The target was a DUF551 domain-containing protein from Enterobacterales, possibly a single domain of it. Its site spanned strands and loops bearing acidic residues, histidines and leucines.

Target sequence: MEWIKCSERMPEDRSGVLLWDADLEEVISGHYSHKTQLFYHHGHLIENEITHWCMPPQPEFFKLVVASN

Starting antibody Fv: VH: EVQLVQSGAEVKKPGASVKVSCKASGYTFTYHYIHWVRQAPGQGLEWIGGIYTYKGKTKYRRKFQGRVTMTADTSTSTVYMELSSLRSEDTAVYYCTRLNDDDPGPAFKYWGQGTLVTVSS VL: DVQVTQSPSSLSASVGDRVTITCRSSQSVQRSEGNNFLSWYLHKPGKAPQLLIYGASNRASGVPDRFSGSGSGTDFTLTISSLQPEDFATYYCLQTYSLPYTFGQGTKVEIK

Computed backbone of the complex, before any changes:
């Protein structure tokens, strides 16, 4: 899991990502809007400070071992 | 529809505390801050602070730090604001309010009806 | 903290007049082009404040066309194109760019 600082790079527009909520000190799910430059959780504005994001990891049984093709 | 319904008027003496309630309906209570704003007679609007109702994370304006406590009860969808060590300057109408969703430039779209708190000898 | 200053503090006007109120922030409240964290409210004694304009220029639902907002960055204007009897009130701007959220000191619009 690679956490990316929002100060370095924002997520793709409305891509489903994991967010570090620095006020709660928790991981939450959400997305970033390039239009508003704000973060949202289930379509609702996040008023807390979001400092990092990452792509959500998949469960182990869904992480197929990629065979060299 | 979003509604915020506040408790009734209070009369207090200096040095006492007051606890004002704000019952929310028409939206998912735990997804939003509830903010508090007051207006003293002859004065402008003043933001006091807010509470994120999930886990009760609070943010207070510095001048109220140490005198204000906000709490949330998710079972009743109600926020409480308690202001202690009351002074005559705390006489005001107190409003709970919430930001809009999904719009550029967040703004206080939803307001409670207000609660008059009078502090007098 | 971001300070927000309104001008004028009060004004007297007649029904039908064009009214202009300005709001200046001590630093930019613009997050991106077209996304300004500045809103305008109408407030009458005994009533809750009413949102008029959000994002500097967007009319809130149910707000009459005579209300308009403009500006960006640090300088903002609320215009009432033709003042009506119900518009005599106190008007506030608010910045929601950063905590603490701060209101302007208010502009009282009185009947001449």
């Amino acid at each position: 899991m690679e956490w990316i600082k929002c100060s370095e790079r924002m997520p793709e527009d409305r891509s489903g990502v994991l967010l570090w909520d620095a006020d709660l000190e928790e991981v939450i799910s959400g997305h970033y809007s390039h239009k508003t430059q704000l973060f949202y959780h289930h379509g609702h504005l996040i008023e807390n400070e979001i400092t990092h994001w990452c792509m959500p990891p998949q469960p182990e049984f869904f992480k197929l071992v990629v065979a060299s093709n | 529809e979003v509604q915020l319904v506040q408790s009734g008027a209070e009369v207090k003496k200096p040095g006492a505390s007051v606890k004002v309630s704000c019952k929310a309906s028409g939206y998912t209570f735990t997804y939003h801050y509830i903010h508090w704003v007051r207006q003293a007679p002859g004065q402008g609007l003043e933001w006091i602070g807010g509470i994120y109702t999930y886990k009760g994370k609070t943010k207070y304006r510095r001048k109220f730090q140490g005198r204000v406590t906000m709490t949330a009860d998710t079972s009743t969808s109600t926020v409480y604001m308690e202001l202690s060590s009351l002074r005559s300057e705390d006489t005001a109408v107190y409003y709970c309010t919430r930001l809009n969703d999904d719009d550029p430039g967040p703004a206080f779209k939803y307001w409670g009806q207000g609660t008059l708190v009078t502090v007098s000898s | 903290d971001v300070q927000v200053t309104q001008s004028p503090s009060s004004l007297s006007a007649s029904v039908g007049d064009r009214v202009t109120i300005t709001c200046r922030s001590s630093q930019s409240v613009q997050r991106s082009e077209g996304n300004n964290f500045l809103s305008w409210y109408l407030h009458k004694p005994g009533k809750a404040p009413q949102l008029l304009i959000y994002g500097a220029s967007n009319r809130a639902s149910g707000v009459p066309d005579r209300f308009s907002g403009s500006g960006s960055g640090t300088d903002f204007t609320l215009t009432i194109s033709s003042l009506q009897p119900e518009d005599f009130a106190t008007y506030y701007c608010l910045q929601t760019y950063s905590l603490p959220y701060t209101f302007g000191q208010g502009t009282k619009v009185e009947i001449k």

Every structure and outcome was computed rather than measured, each effect coming from a comparison of predicted interfaces. Numbering is sequential along each chain; antibody residues are marked heavy or light, and all others belong to the target. Each mutant was made from the best design so far and compared with it.

Binding-wise, the heavy Tyr52Leu/heavy Asp101Pro/light Ser32Pro mutant was predicted to be impaired. Heavy Asp101 had hydrogen-bonded to His44 and the Leu45 backbone, whereas proline rested against Leu45 and made a backbone bond to Tyr40. The other replacements loosened contact with Leu24 and Gln37, so no single cause could be assigned.

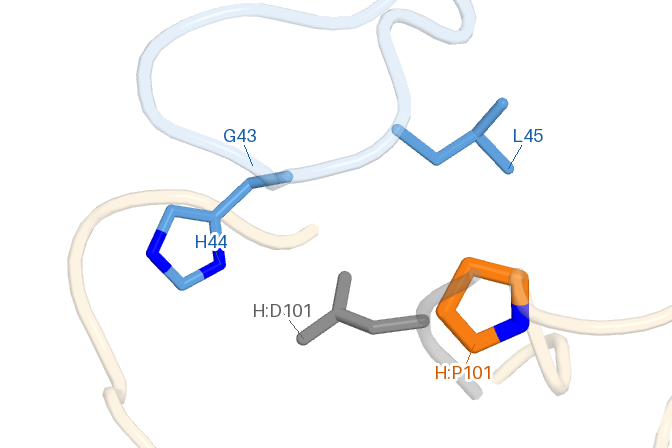
Heavy Asp101Pro, with the old side chain in gray, the new one in orange and target Gly43, His44 and Leu45 in blue. Here and below, any dashes link polar atoms that lie close in one sampled model; the text counts only contacts that most of the models share.

With light Asn35Gln, predicted affinity was retained. The longer amide still lay against Thr36 but no longer bonded to its backbone. New hydrogen bonds from neighbouring light-chain residues to Gln37 and His34 may have compensated.

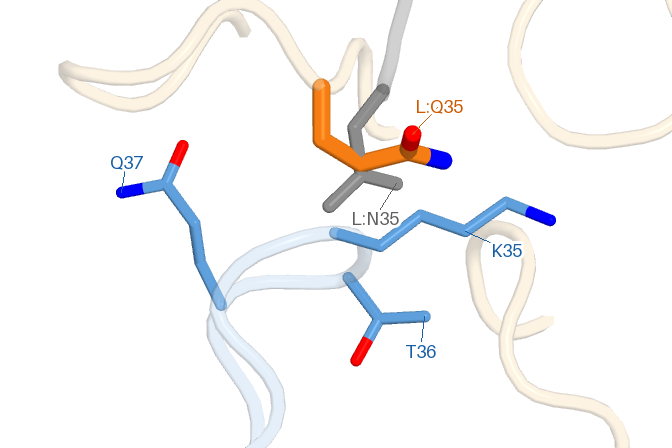
Light Asn35Gln beside target Lys35, Thr36 and Gln37.

The model suggested that heavy Asp103Glu left affinity where it was. This CDR-H3 aspartate had no stable contact with the target, and glutamate, with the same charge and slightly more reach, only grazed Thr36 and Tyr40.

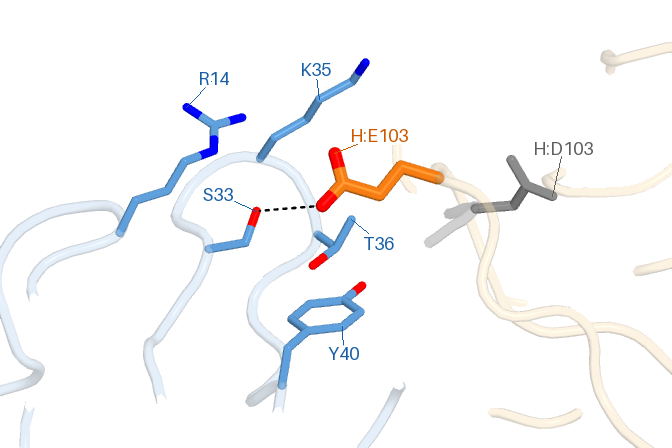
Heavy Asp103Glu with target residues including Thr36 and Tyr40.

For heavy Leu99Lys, the computed binding outcome was neutral. Lysine preserved this CDR-H3 position's packing against Glu47 and added a salt bridge to it. The cost of stripping water from both charges may have offset their attraction.

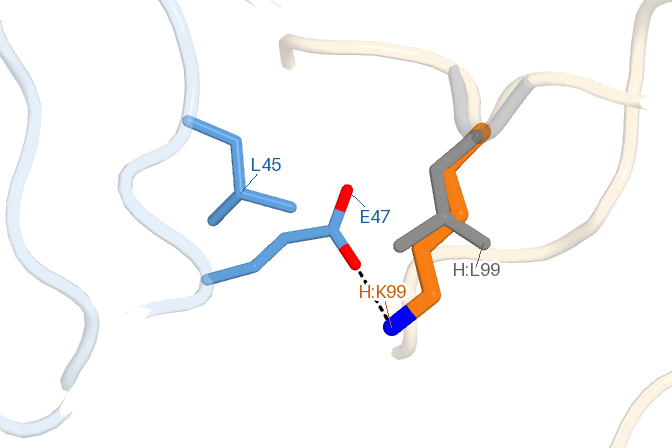
Heavy Leu99Lys near target Leu45 and Glu47.

Binding of the heavy Lys55Gln mutant was modelled as impaired. In CDR-H2, a salt bridge to Glu26 became a hydrogen bond, and heavy Tyr54 lost its own bond to that glutamate. Although glutamine packed against Leu24, a positive charge appeared to suit this acidic spot better.

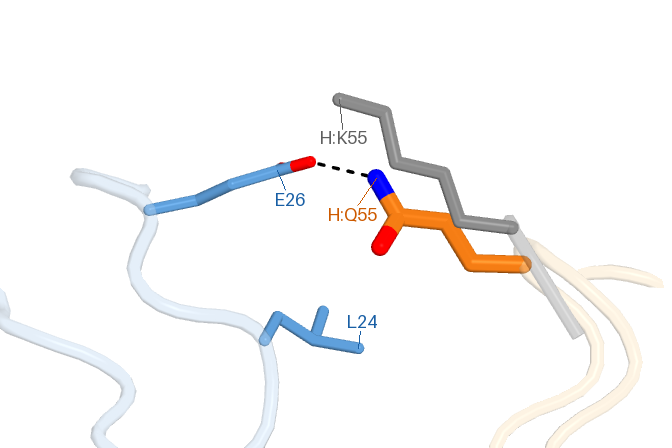
Heavy Lys55Gln with target Leu24 and Glu26.

With heavy Tyr54Arg/heavy Leu99Pro/light Tyr101Trp, predicted affinity was greatly diminished. Heavy Tyr54 had engaged Leu24 and Glu26, heavy Leu99 had lain against Glu47, and light Tyr101 had brushed it. The mutant could not be placed reliably on the target, leaving no new contacts to interpret.

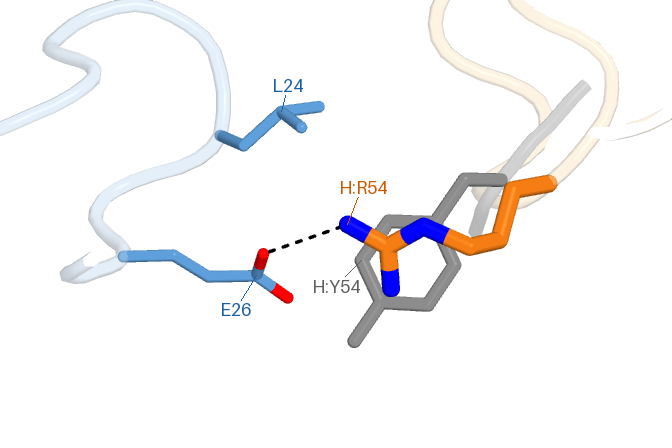
Heavy Tyr54Arg with target Leu24 and Glu26.

The model suggested that heavy Leu99Thr left affinity lower than before. Threonine hydrogen-bonded to Glu47, but heavy Pro106 and light Arg31 lost their packing against Leu38. Since leucine and lysine had fared alike, this position may need a longer side chain that does not branch beside the backbone.

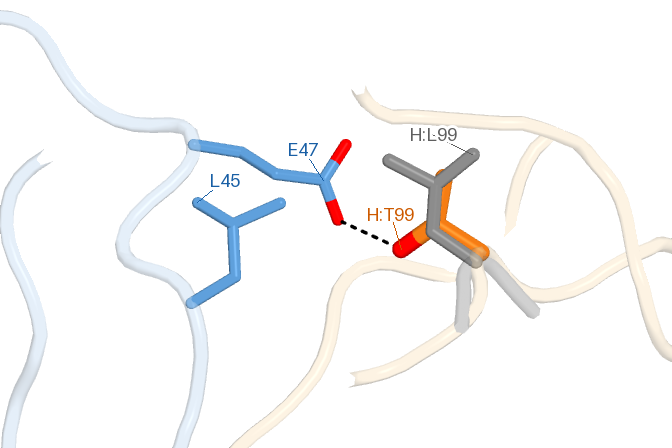
Heavy Leu99Thr near target Leu45 and Glu47.

For heavy Leu99Lys/heavy Asp102Tyr/heavy Asp103Glu, the computed binding outcome was a gain, and all three were carried forward. Where heavy Asp102 had only skimmed Tyr40 and Gly43, tyrosine packed against both. The lysine paired with Glu47, while the glutamate stayed peripheral. Those two had each been neutral alone, which pointed toward the aromatic ring, but it was not tested separately and a joint effect remained possible.

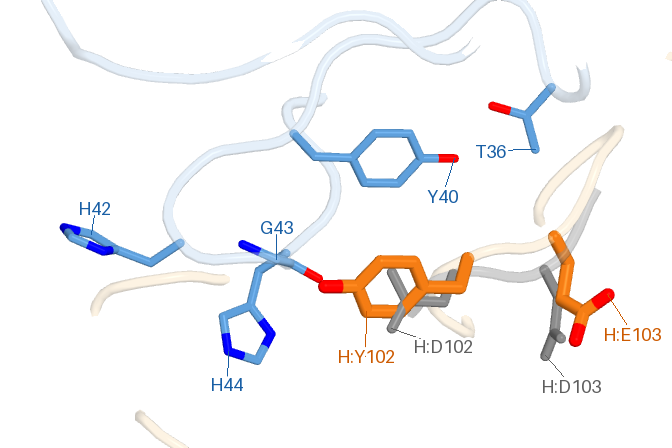
Heavy Asp102Tyr/heavy Asp103Glu with target residues including Thr36, Tyr40 and Gly43.

Binding of the heavy Pro106Ala mutant was predicted to be improved, and the replacement was kept. Alanine gave up most of proline's contact with Leu38 and Leu45, and His44 lost hydrogen bonds. However, heavy Tyr102 reached Arg14 and light Arg31 engaged Gln37. Removing the rigid ring perhaps let CDR-H3 settle more favorably.

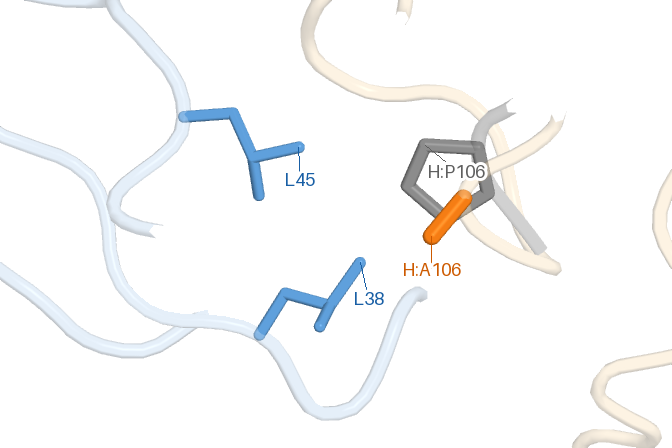
Heavy Pro106Ala beside target Leu38 and Leu45.

With light Gly34Leu, expected affinity fell sharply against the best design so far. The glycine backbone had hydrogen-bonded to Gln37, whereas leucine found no lasting partner, and light Glu33 let go of His34. CDR-L1 may need a backbone shape here that glycine adopts more easily.

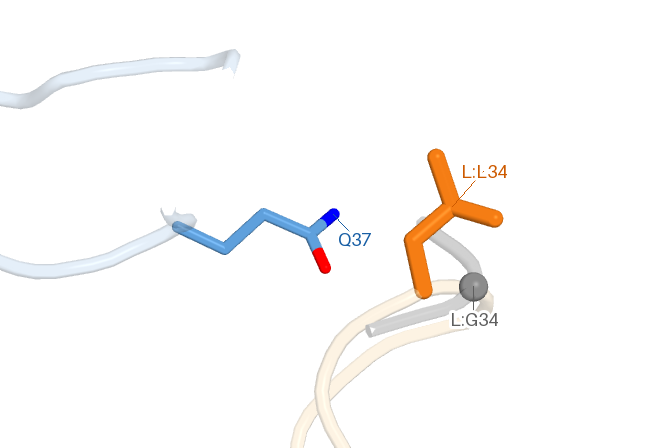
Light Gly34Leu with target Gln37.

The model indicated that light Glu33Leu left affinity about level. Leucine could not reproduce glutamate's hydrogen bonds to target Tyr32 and His34, but it kept the packing against His34 and Gln37 and the backbone bond to Gln37. Fit therefore seemed to matter more than charge.

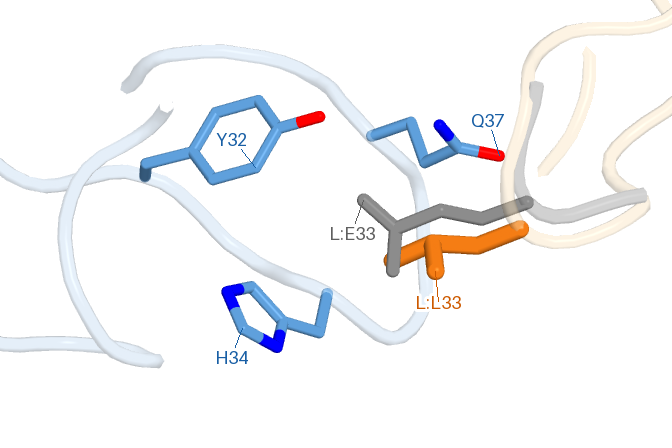
Light Glu33Leu beside target Tyr32, His34 and Gln37.

For light Glu33Thr, the computed binding outcome was a large loss. Threonine contacted only Gln37, lacking the His34 packing and backbone bond that glutamate and leucine shared. Heavy Tyr102 also parted from Arg14 and His31. A short, branched side chain probably could not span this surface.

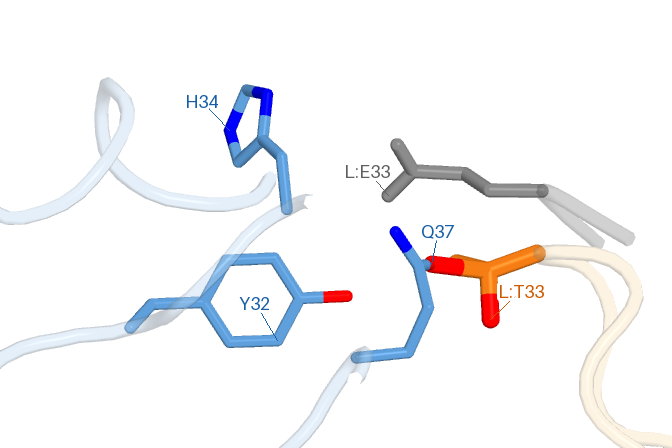
Light Glu33Thr beside target Tyr32, His34 and Gln37.

Binding of the light Ser32Gly mutant was modelled as severely impaired. Both residues merely grazed Gln37, so direct contacts did not explain the result. Light Arg31 lost its packing against Gln37 and light Glu33 its hold on His34, suggesting that added flexibility unsettled the loop.

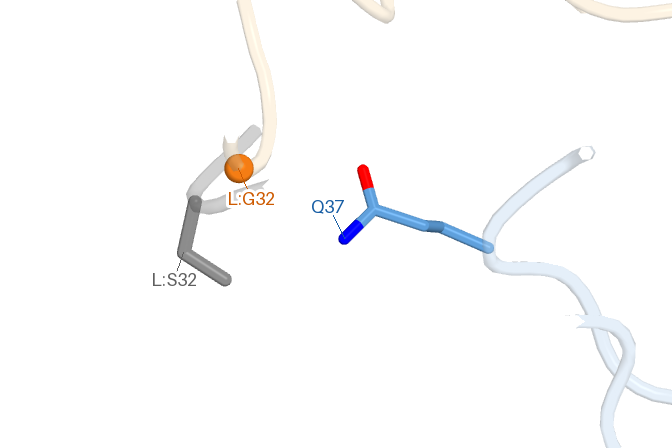
Light Ser32Gly with target Gln37.

With heavy Tyr31Ser, predicted affinity improved over the best design so far, and serine was adopted. The CDR-H1 tyrosine had covered His41, His42 and His44, while serine met only His44, and heavy Tyr54 lost its packing against Leu24. These reduced contacts did not account for the gain.

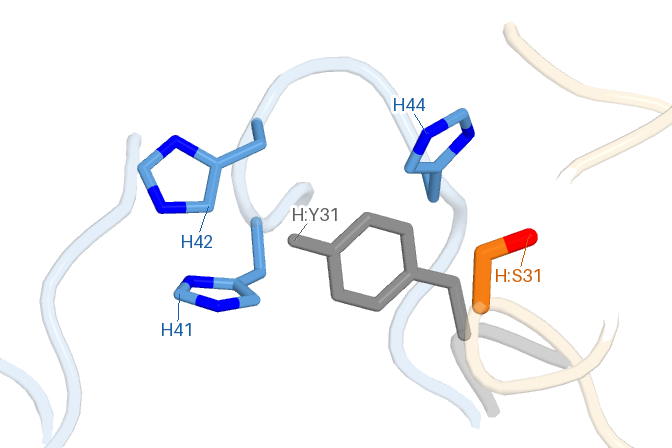
Heavy Tyr31Ser near target His41, His42 and His44.

The model suggested that heavy His32Tyr left affinity far lower than before. Tyrosine stayed against His44 and added a hydrogen bond to it, but heavy Asp101, heavy Tyr102 and heavy Pro104 lost packing against His44, Arg14 and Thr36, respectively. The larger ring may have displaced CDR-H3.

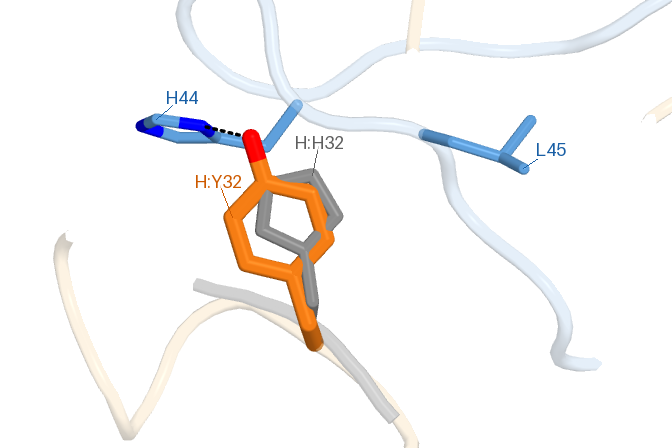
Heavy His32Tyr beside target His44 and Leu45.

For heavy Asp101Trp/heavy Pro104Leu/light Phe37Ile, the predicted binding outcome was a large loss. The aspartate had engaged His44 and the Leu45 backbone, the proline Thr36, and the phenylalanine Leu38. No trustworthy arrangement of the complex emerged, and the individual effects could not be separated.

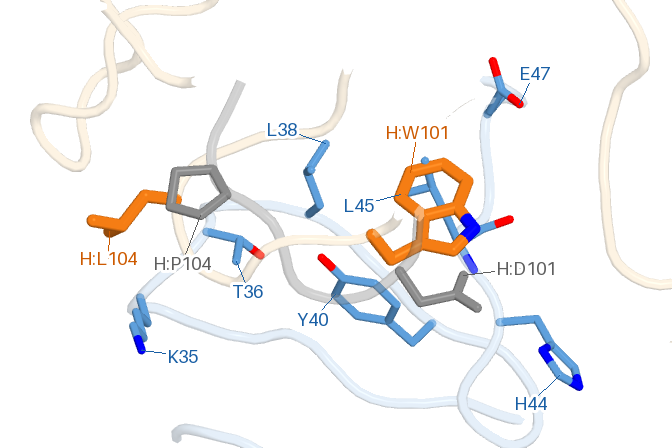
Heavy Asp101Trp/heavy Pro104Leu, overlaid on the earlier design's pose, with target residues including Thr36, His44 and Leu45.

Binding of the heavy Tyr33Trp mutant was expected to be impaired. Tryptophan reproduced tyrosine's packing against Glu47 and Asn48 and its hydrogen bond to Asn48. Its bulk may have shifted neighbouring loops, since heavy Lys57 left Leu24 and heavy Tyr102 lost its backbone bond to Tyr40.

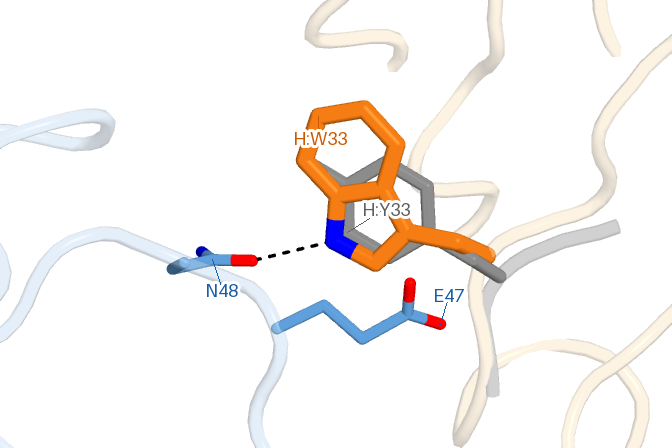
Heavy Tyr33Trp near target Glu47 and Asn48.

With heavy Lys55Arg/heavy Tyr102Ser/light Glu33Tyr, predicted affinity was greatly diminished. Arginine maintained the Glu26 salt bridge, and light Tyr33 still lay against His34 and Gln37, though without glutamate's side-chain hydrogen bonds. Serine forfeited nearly all of heavy Tyr102's contact with Arg14, His31, Tyr40 and Gly43. That was the largest change in contacts, but its effect was not isolated.

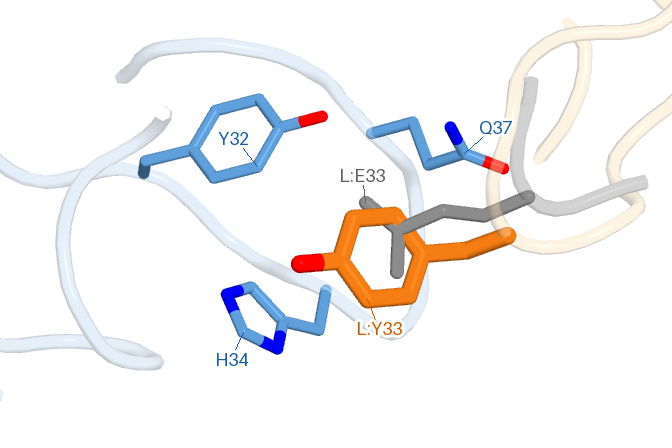
Light Glu33Tyr with target Tyr32, His34 and Gln37.

The best design overall carried Tyr31Ser/Leu99Lys/Asp102Tyr/Asp103Glu/Pro106Ala, all in the heavy chain, and was predicted to bind far better than the starting antibody, with a confidently modelled interface.

Final sequence: VH: EVQLVQSGAEVKKPGASVKVSCKASGYTFTSHYIHWVRQAPGQGLEWIGGIYTYKGKTKYRRKFQGRVTMTADTSTSTVYMELSSLRSEDTAVYYCTRKNDYEPGAAFKYWGQGTLVTVSS VL: DVQVTQSPSSLSASVGDRVTITCRSSQSVQRSEGNNFLSWYLHKPGKAPQLLIYGASNRASGVPDRFSGSGSGTDFTLTISSLQPEDFATYYCLQTYSLPYTFGQGTKVEIK

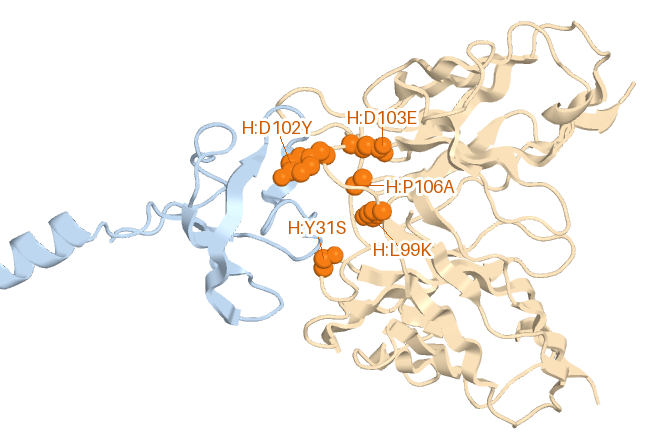
The whole final complex, with the target in pale blue, the antibody in pale orange and side chains differing from the start as orange spheres.

Taken together, the predictions favored positive charge facing the target's acidic residues: heavy Lys55 at Glu26, heavy Lys59 at Asp23 and heavy Lys99 at Glu47, although leucine had served equally at the last position. They favored a CDR-H3 with heavy Tyr102 spread across Arg14, His31, Tyr40 and Gly43, heavy Asp101 bonded to the Leu45 backbone, and alanine at heavy 106. In CDR-H1, they preferred a small heavy Ser31 and heavy His32 against His44, with heavy Tyr33 at Glu47 and Asn48.

In the light chain, the predictions favored keeping light Ser32 and light Gly34 beside Gln37, with glutamate or leucine at light 33 to reach His34, while light Phe37 covered Leu38. They disfavored larger rings at heavy 32 and 33, neutral glutamine at heavy 55, threonine at heavy 99 or light 33, glycine at light 32 and bulky leucine at light 34. An added hydrogen bond did not by itself raise predicted affinity, and the fit of the surrounding loops appeared to count for more.